An aspartate sits in a loop just past the end of a helix in the target, a hemerythrin-like domain-containing protein from Nitrosomonadales. This loop and a neighbouring helix-and-loop segment formed the site for a designed nanobody. All structures and outcomes described here were predicted by a structural model and have not been verified by experiment.

Target sequence: MRLQWSDSLSIGNAQMDSDHRNLLGIMSTVEHALRSGNGQILSQTFQRLVDGVGIHFANEERLAKTIDLPFDNHRKMNLYLQQELEHMRIELDAKNGVWSDGAIEHFSHCLKNWMAAHIGRDERLLKPALTAQPYDLKP

Starting nanobody: DVQLQESGGGLVQAGGSLRLSCAASGSTGEFTMRGWWRQAPGKEREFVARITLNGRTKLADSVKGRFTISIDSAENTLALQMNRLKPEDTAVYYCFAVSDRLYWGQGTQVTVSS

The two are predicted to dock like this:
Amino acid sequence: MRLQWSDSLSIGNAQMDSDHRNLLGIMSTVEHALRSGNGQILSQTFQRLVDGVGIHFANEERLAKTIDLPFDNHRKMNLYLQQELEHMRIELDAKNGVWSDGAIEHFSHCLKNWMAAHIGRDERLLKPALTAQPYDLKP
Amino acid sequence: DVQLQESGGGLVQAGGSLRLSCAASGSTGEFTMRGWWRQAPGKEREFVARITLNGRTKLADSVKGRFTISIDSAENTLALQMNRLKPEDTAVYYCFAVSDRLYWGQGTQVTVSS
């Protein structure tokens, strides 16, 4: 999966699509910091990724509640994904910008796989349910 | 891989009742949401009702108080109880089911005469 938004990634909800677009942008910044070897910039941009994921997962749960979609299994997977990101953050912080080319490719691959798995799960969970019914997100 | 089949449609007098059923066959798995849309001649499809895996329901305003949606877990069938039917309820009724994709039935005709 590329770290770039395209309309083919849309699941038909403006907030979810905006969140996914924003996360892809942050992940590209994390990858750039990783390849530059700048540990301070990497730590800052990775924290932005962690924060953005938290906000996005809260938005997912709000949408699921609005359409009465069962969310327990998705929430459990979201927690697992957050723990995986935190493990990556800790490992990268410990290296403090001193990475081999092999480590750079490994973490870049992990980030891409992480995002692809998440977008695929959102598509499978949310898109059919959003298509099947009208829903109203207005207050 | 999943097939949905509606039944129970037909002709009924205004004020009468009908009960539609929708059976699923094939590799059904667990549906997170099931429901009904309808389409009257010359009109766009309109939402009627849906029920989620947790039993939470939503009905269109035009049918609230008259229609009830339910699941028969023993038969794994979706039902729509339609009471106090009006000529405006005349339509083809389509069931749907949601899992990792959206499945549709072929539809059943409901005709309400004045």

Numbering is sequential along each chain, without an antibody scheme. Initially, the binder's CDR2 faced target Asp68 and Pro70, while its CDR3 and framework lay along target Pro128 to Pro134. In each round, a script applied substitutions to the running best.

Round 1 introduced M33R and N54G. Binder Met33 had packed against target Gln133, and Asn54 had grazed target Pro70. The bottom line was poorer predicted binding, so the starting design was kept. The variant could not be placed reliably, leaving no contacts to explain the loss.

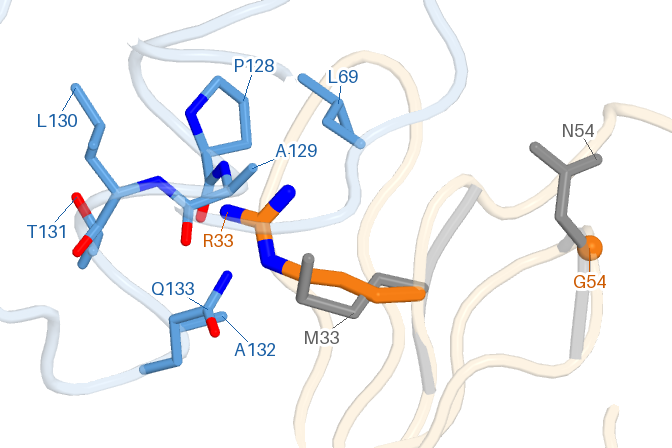
N54G and M33R are overlaid on the earlier pose near target Leu69 and Pro128 to Gln133, with old side chains gray, new ones orange and target residues blue. These views use one predicted model apiece and draw its polar contacts as dashes; the text counts only contacts that most of the models share.

Round 2 introduced L53Y and K58L in CDR2. Leu53 had rested on target Pro70, and Lys58 had hydrogen-bonded to the backbone of target Pro134. Our model estimated that the pair boosted binding, and both were carried forward. Tyr53 spread across target Asp68, Leu69 and Pro70, while Leu58 only brushed target Gln133. Binder Thr52 and Asn54 gained hydrogen bonds to Asp68, although binder Arg50 lost its salt bridge there and its bond to the target Ile67 backbone. The broad aromatic ring may have seated CDR2 better, but neither substitution was tested alone.

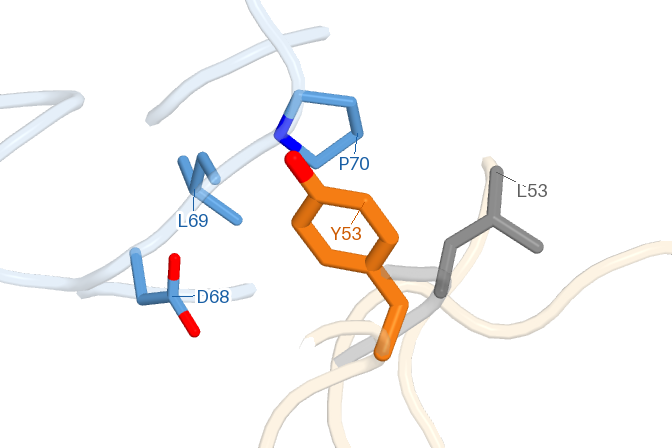
L53Y is shown with target Asp68, Leu69 and Pro70.

Round 3 combined Y53K and R101W. Tyr53 had covered target Asp68 to Pro70, and Arg101 in CDR3 had skimmed target Pro128. What the pair produced was much weaker predicted binding. No dependable pose emerged. Lysine complements aspartate in charge, but may have been a poor replacement for a flat packing surface.

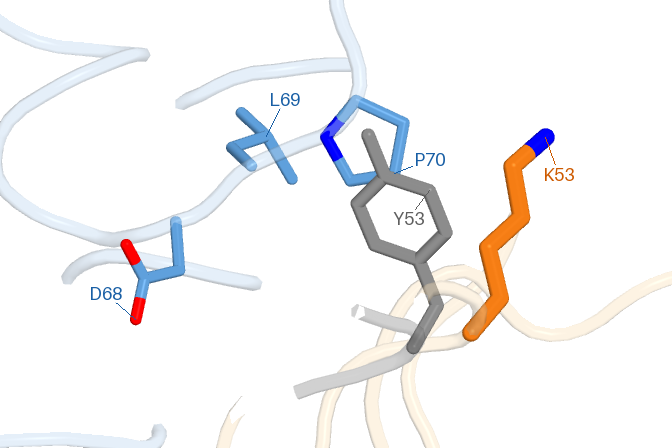
Y53K is shown with target Asp68, Leu69 and Pro70.

Round 4 tested Y53S, at the same tyrosine, and L102F, where the CDR3 leucine had contacted target Thr131 and Ala132. With these in place, the target was predicted to be engaged worse than by the running best. Ser53 scarcely reached Pro70, and Phe102 retained only Ala132. Binder Arg50 recovered its earlier bonds, but Thr52 and Asn54 lost theirs to target Asp68. Reduced packing at either substituted position could have been responsible.

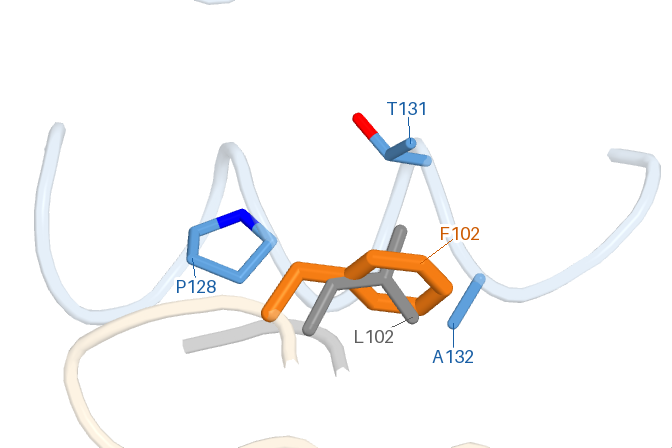
L102F is shown with target Pro128, Thr131 and Ala132.

Round 5 introduced R50Q and T52M. Arg50 had hydrogen-bonded to target Gln133, and Thr52 to target Asp68. In summary, predicted binding moved sharply downward. The complex could not be modelled with confidence, perhaps partly because methionine lacks threonine's hydroxyl and needs more room.

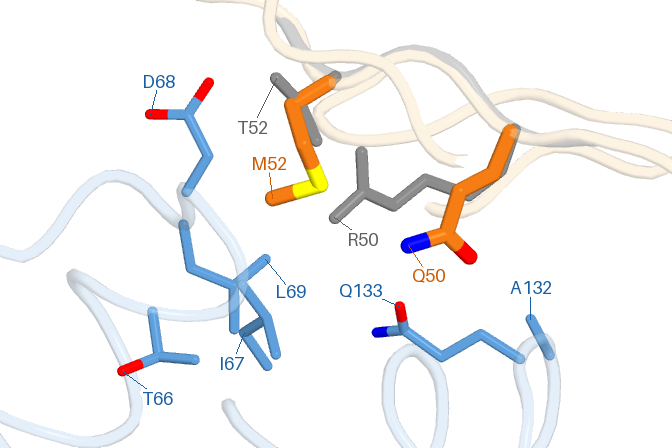
R50Q and T52M are overlaid on the earlier pose near target Ile67, Asp68 and Gln133.

Round 6 combined R50L, R56Y and D100Y. Arg50 had bonded to target Gln133, Arg56 had lain against target Asp68, and Asp100 had brushed target Arg124 and Pro128. The bottom line was far poorer predicted binding, with no reliable pose. Removing two arginines beside a polar, acidic patch was a plausible cause.

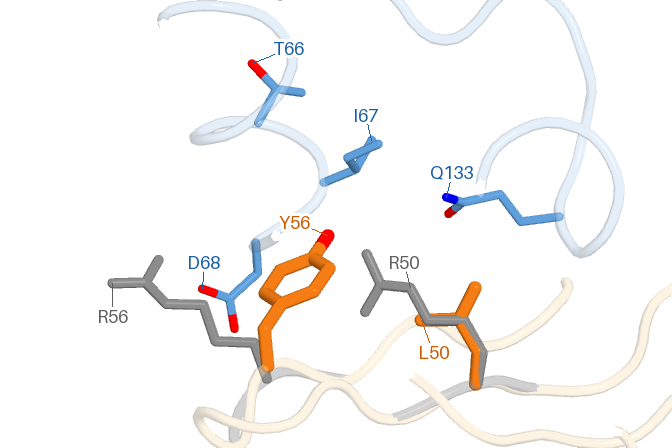
R56Y and R50L are overlaid on the earlier pose near target Thr66, Ile67, Asp68 and Gln133.

Round 7 tested T32I, F96W and R101L. Thr32 had contacted target Leu69 and Pro70, Phe96 had covered target Ala132, and Arg101 had grazed target Pro128. Our model estimated that the set diminished binding. The new side chains kept the same partners, but target Asp68 lost its hydrogen bonds from binder Thr52 and Asn54 while regaining the Arg50 salt bridge. This suggested an indirect shift of CDR2.

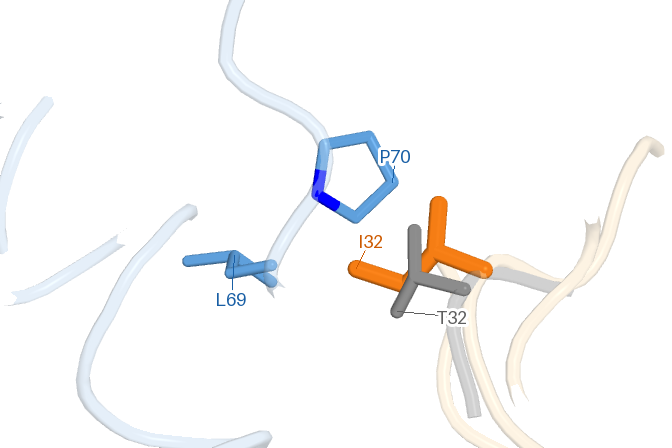
T32I is shown with target Leu69 and Pro70.

Round 8 introduced Y53K, R56S and L102M. Tyr53 and Arg56 had met the target's Asp68 loop, and Leu102 its Thr131 and Ala132. What these produced was much weaker predicted binding. No trustworthy placement was found, possibly because both halves of the interface were disturbed together.

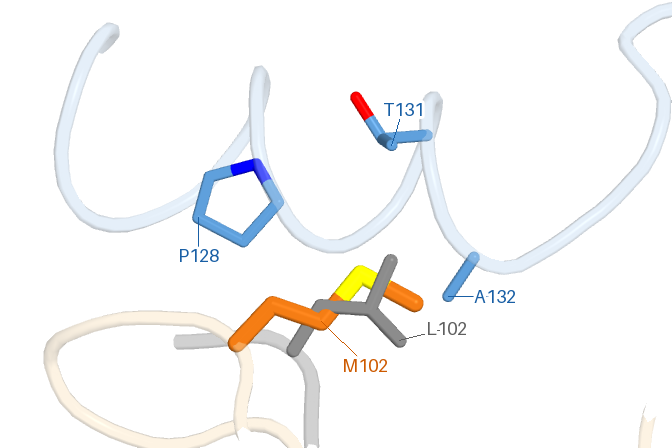
L102M is shown with target Pro128, Thr131 and Ala132.

Round 9 made E30P and T32Y in CDR1. Glu30 had lacked a stable contact, and Thr32 had touched target Leu69 and Pro70. With both in place, the modelled target was engaged about as well as by the running best, which was retained. Tyr32 rested on Pro70, and binder Leu58 settled against target Gln133, so small gains and losses may have cancelled.

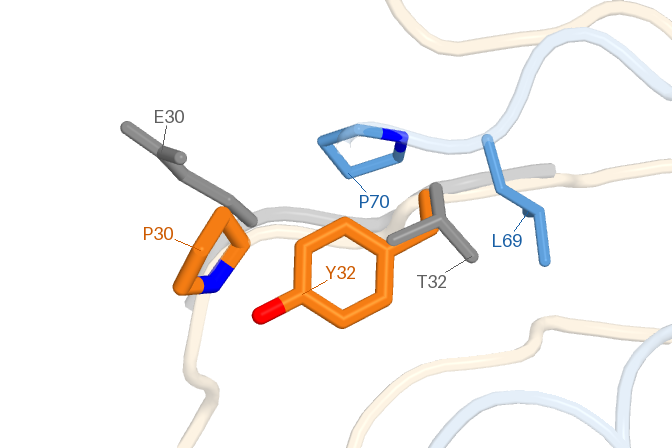
T32Y and E30P are shown with target Leu69 and Pro70.

Round 10 combined T52L, Y53V and L102S. Thr52 and Tyr53 had held the target's Asp68 loop, and Leu102 had met target Thr131 and Ala132. The overall direction of predicted binding was steeply downward. The pose was unresolved, but losing a hydrogen-bonding hydroxyl and shrinking two packing residues offered a likely explanation.

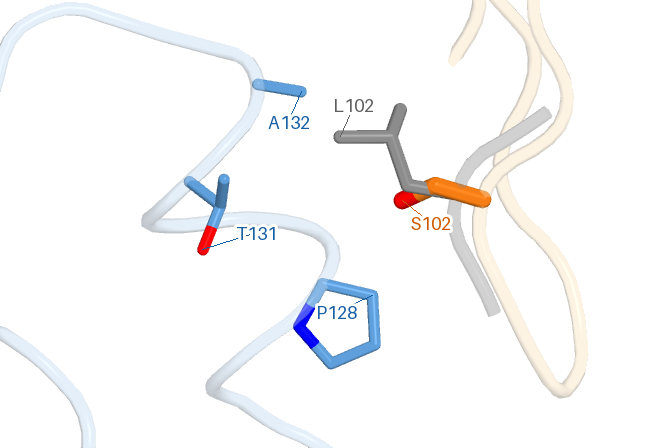
L102S is overlaid on the earlier pose near target Pro128, Thr131 and Ala132.

Round 11 tested T52R, R56N and L102T. Thr52 and Arg56 had contacted target Asp68, and Leu102 target Thr131 and Ala132. The bottom line was far poorer computed binding, without a credible pose. An arginine at binder position 52 apparently could not make up for the side chains removed.

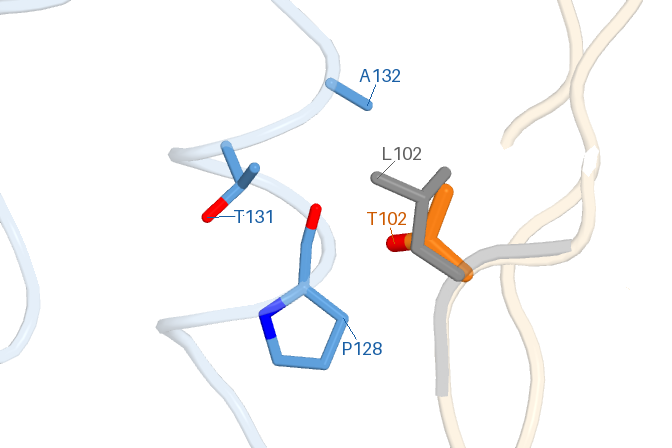
L102T is overlaid on the earlier pose near target Pro128, Thr131 and Ala132.

Round 12 introduced Y53I and R101W. Tyr53 had spanned target Asp68 to Pro70, and Arg101 had just reached target Pro128. Our model estimated that the pair diminished binding. Ile53 kept only Pro70, and binder Thr52 and Asn54 lost their hydrogen bonds to Asp68. Since Trp101 remained peripheral, the missing tyrosine seemed the likelier cause.

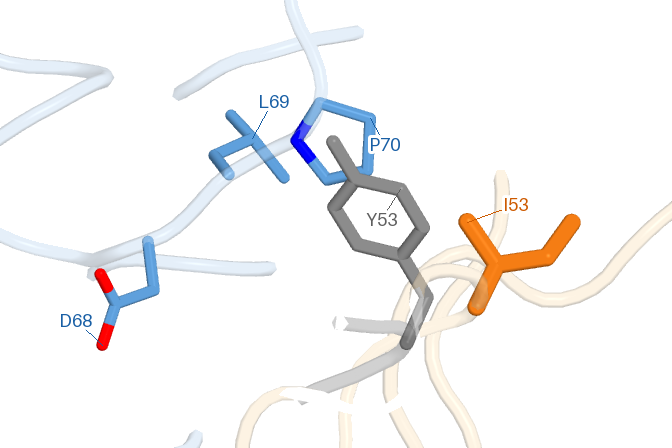
Y53I is shown with target Asp68, Leu69 and Pro70.

Round 13 combined T52Q, Y53W and D100N. Thr52 had bonded to target Asp68, Tyr53 had covered that loop, and Asp100 had skimmed target Arg124 and Pro128. What the set produced was much weaker predicted binding. Placement was uncertain, and two enlarged neighbours may have crowded the loop.

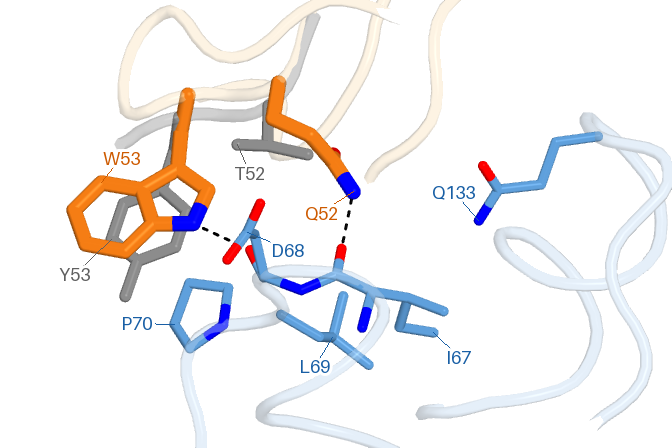
T52Q and Y53W are shown with target Ile67 to Pro70 and Gln133.

Round 14 tested T32Y, M33Q and N54I. Thr32 had touched target Leu69 and Pro70, Met33 had rested on target Gln133, and Asn54 had hydrogen-bonded to target Asp68. With these in place, the target was predicted to be engaged far better than by the running best, and all three were carried forward. Tyr32 kept the same partners, Ile54 packed against Asp68, and Gln33 hydrogen-bonded to the target Ile67 backbone. Binder Arg56 gained bonds to the backbone of target Lys65 and Thr66, and Leu58 met target Pro134, although Tyr53 left Pro70. Helix ends often expose backbone carbonyls, so supplying donors there probably helped, though no single substitution could be credited.

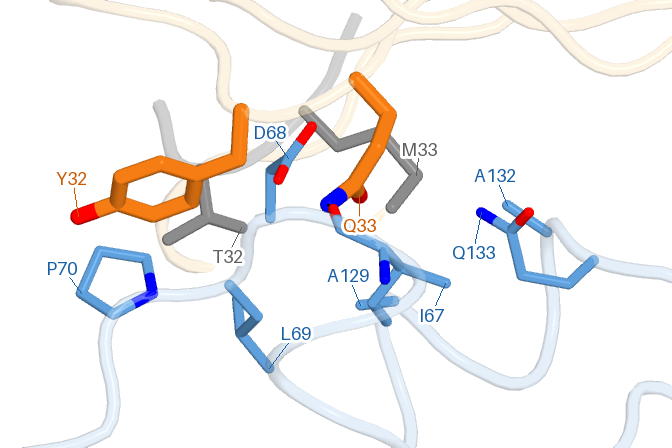
M33Q and T32Y are shown with target Ile67 to Pro70, Ala129, Ala132 and Gln133.

Round 15 introduced Y53K and R56Y. Tyr53 had lain against target Asp68, while Arg56 had formed a salt bridge with it and bonded to the backbone of target Lys65 and Thr66. In summary, predicted binding went sharply downward. No convincing pose remained, plausibly in part because tyrosine cannot reproduce arginine's charge and multiple donors.

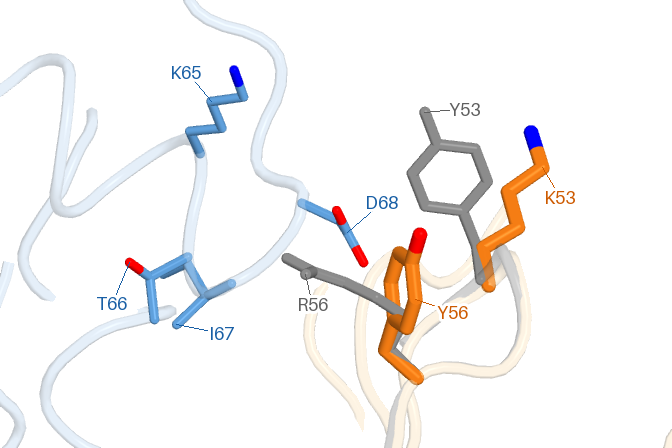
R56Y and Y53K are overlaid on the earlier pose near target Lys65 to Asp68.

Round 16 combined Q33I, I54N and R101K. Gln33 had bonded to the target Ile67 backbone, Ile54 had contacted target Asp68, and Arg101 had grazed target Pro128. The bottom line was far poorer predicted binding. Ile33 packed against target Ala129 instead, Asn54 found no stable partner, and Lys101 stayed marginal. Loss of the backbone bond, the Ile54 packing or both probably accounted for the decline.

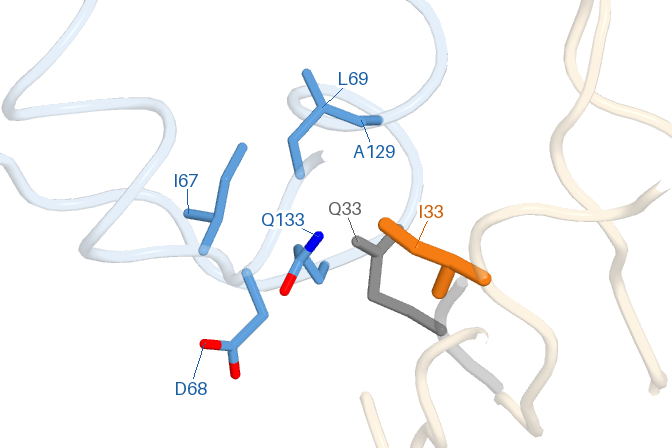
Q33I is shown with target Ile67, Asp68, Leu69, Ala129 and Gln133.

Round 17 made V98M and L102Q in CDR3. Val98 had rested on target Pro128 and Ala129, and Leu102 on target Pro128 and Thr131. Our model estimated that the pair greatly diminished binding. The binder adopted a different pose in which neither new residue held a steady contact. Longer or more polar side chains may have fitted this largely nonpolar surface badly.

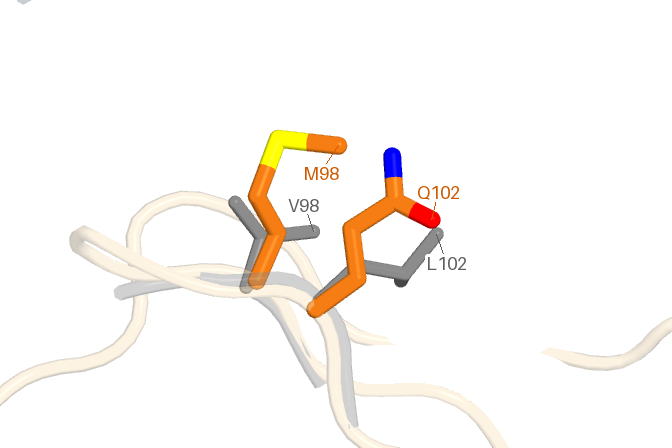
L102Q and V98M are shown with the old binder overlaid on the new pose and no target residue near enough to draw.

Round 18 introduced E30I and D100E. Glu30 had made no lasting contact, and Asp100 had brushed target Pro128. What the pair produced was tighter predicted binding, and both were kept. Ile30 still lacked a steady partner and Glu100 remained marginal, so the contacts did not explain the gain.

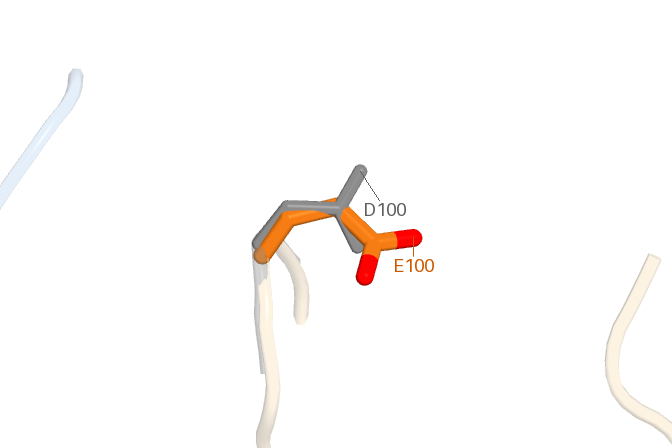
D100E is shown with no target residue near enough to draw.

The best design overall came from round 18 and carried E30I, T32Y, M33Q, L53Y, N54I, K58L and D100E. Its interface was modelled with confidence, and its predicted binding was far better than that of the starting nanobody.

Final nanobody: DVQLQESGGGLVQAGGSLRLSCAASGSTGIFYQRGWWRQAPGKEREFVARITYIGRTLLADSVKGRFTISIDSAENTLALQMNRLKPEDTAVYYCFAVSERLYWGQGTQVTVSS

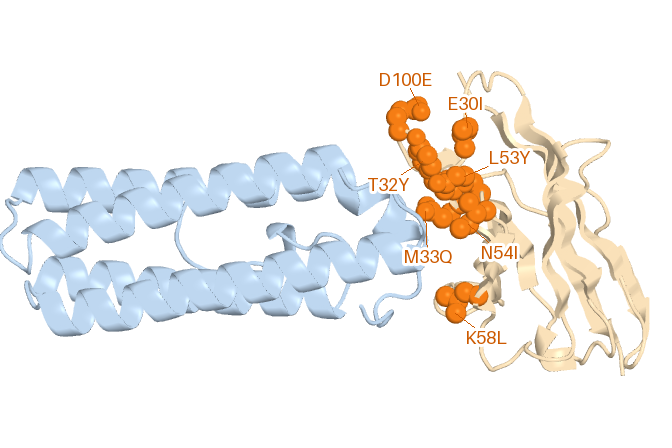
The whole final complex is shown with the target pale blue, the binder pale orange and side chains differing from the start as orange spheres.

The predictions favored a binder that surrounded target Asp68 with CDR2: a small hydroxyl side chain at position 52, tyrosine at 53, isoleucine at 54 and a salt-bridging arginine at 56. They also favored hydrogen-bond donors for the target backbone from Lys65 to Ile67, supplied by binder Arg56, Arg50 and Gln33, with Arg50 also bonding to target Gln133. Binder Tyr32 covered target Pro70 alongside.

Along target Pro128 to Pro134, the favored surface was nonpolar, with aliphatic binder residues Leu58, Val98 and Leu102 and aromatic Trp37, Phe47 and Phe96. Trp37 also bonded to the target Ala132 backbone. The predictions argued against enlarging binder Thr52, exchanging Tyr53 for lysine or a smaller residue, or replacing Gln33, Arg50, Arg56 or Leu102. Because substitutions always came in groups, these preferences for individual positions remained inferences.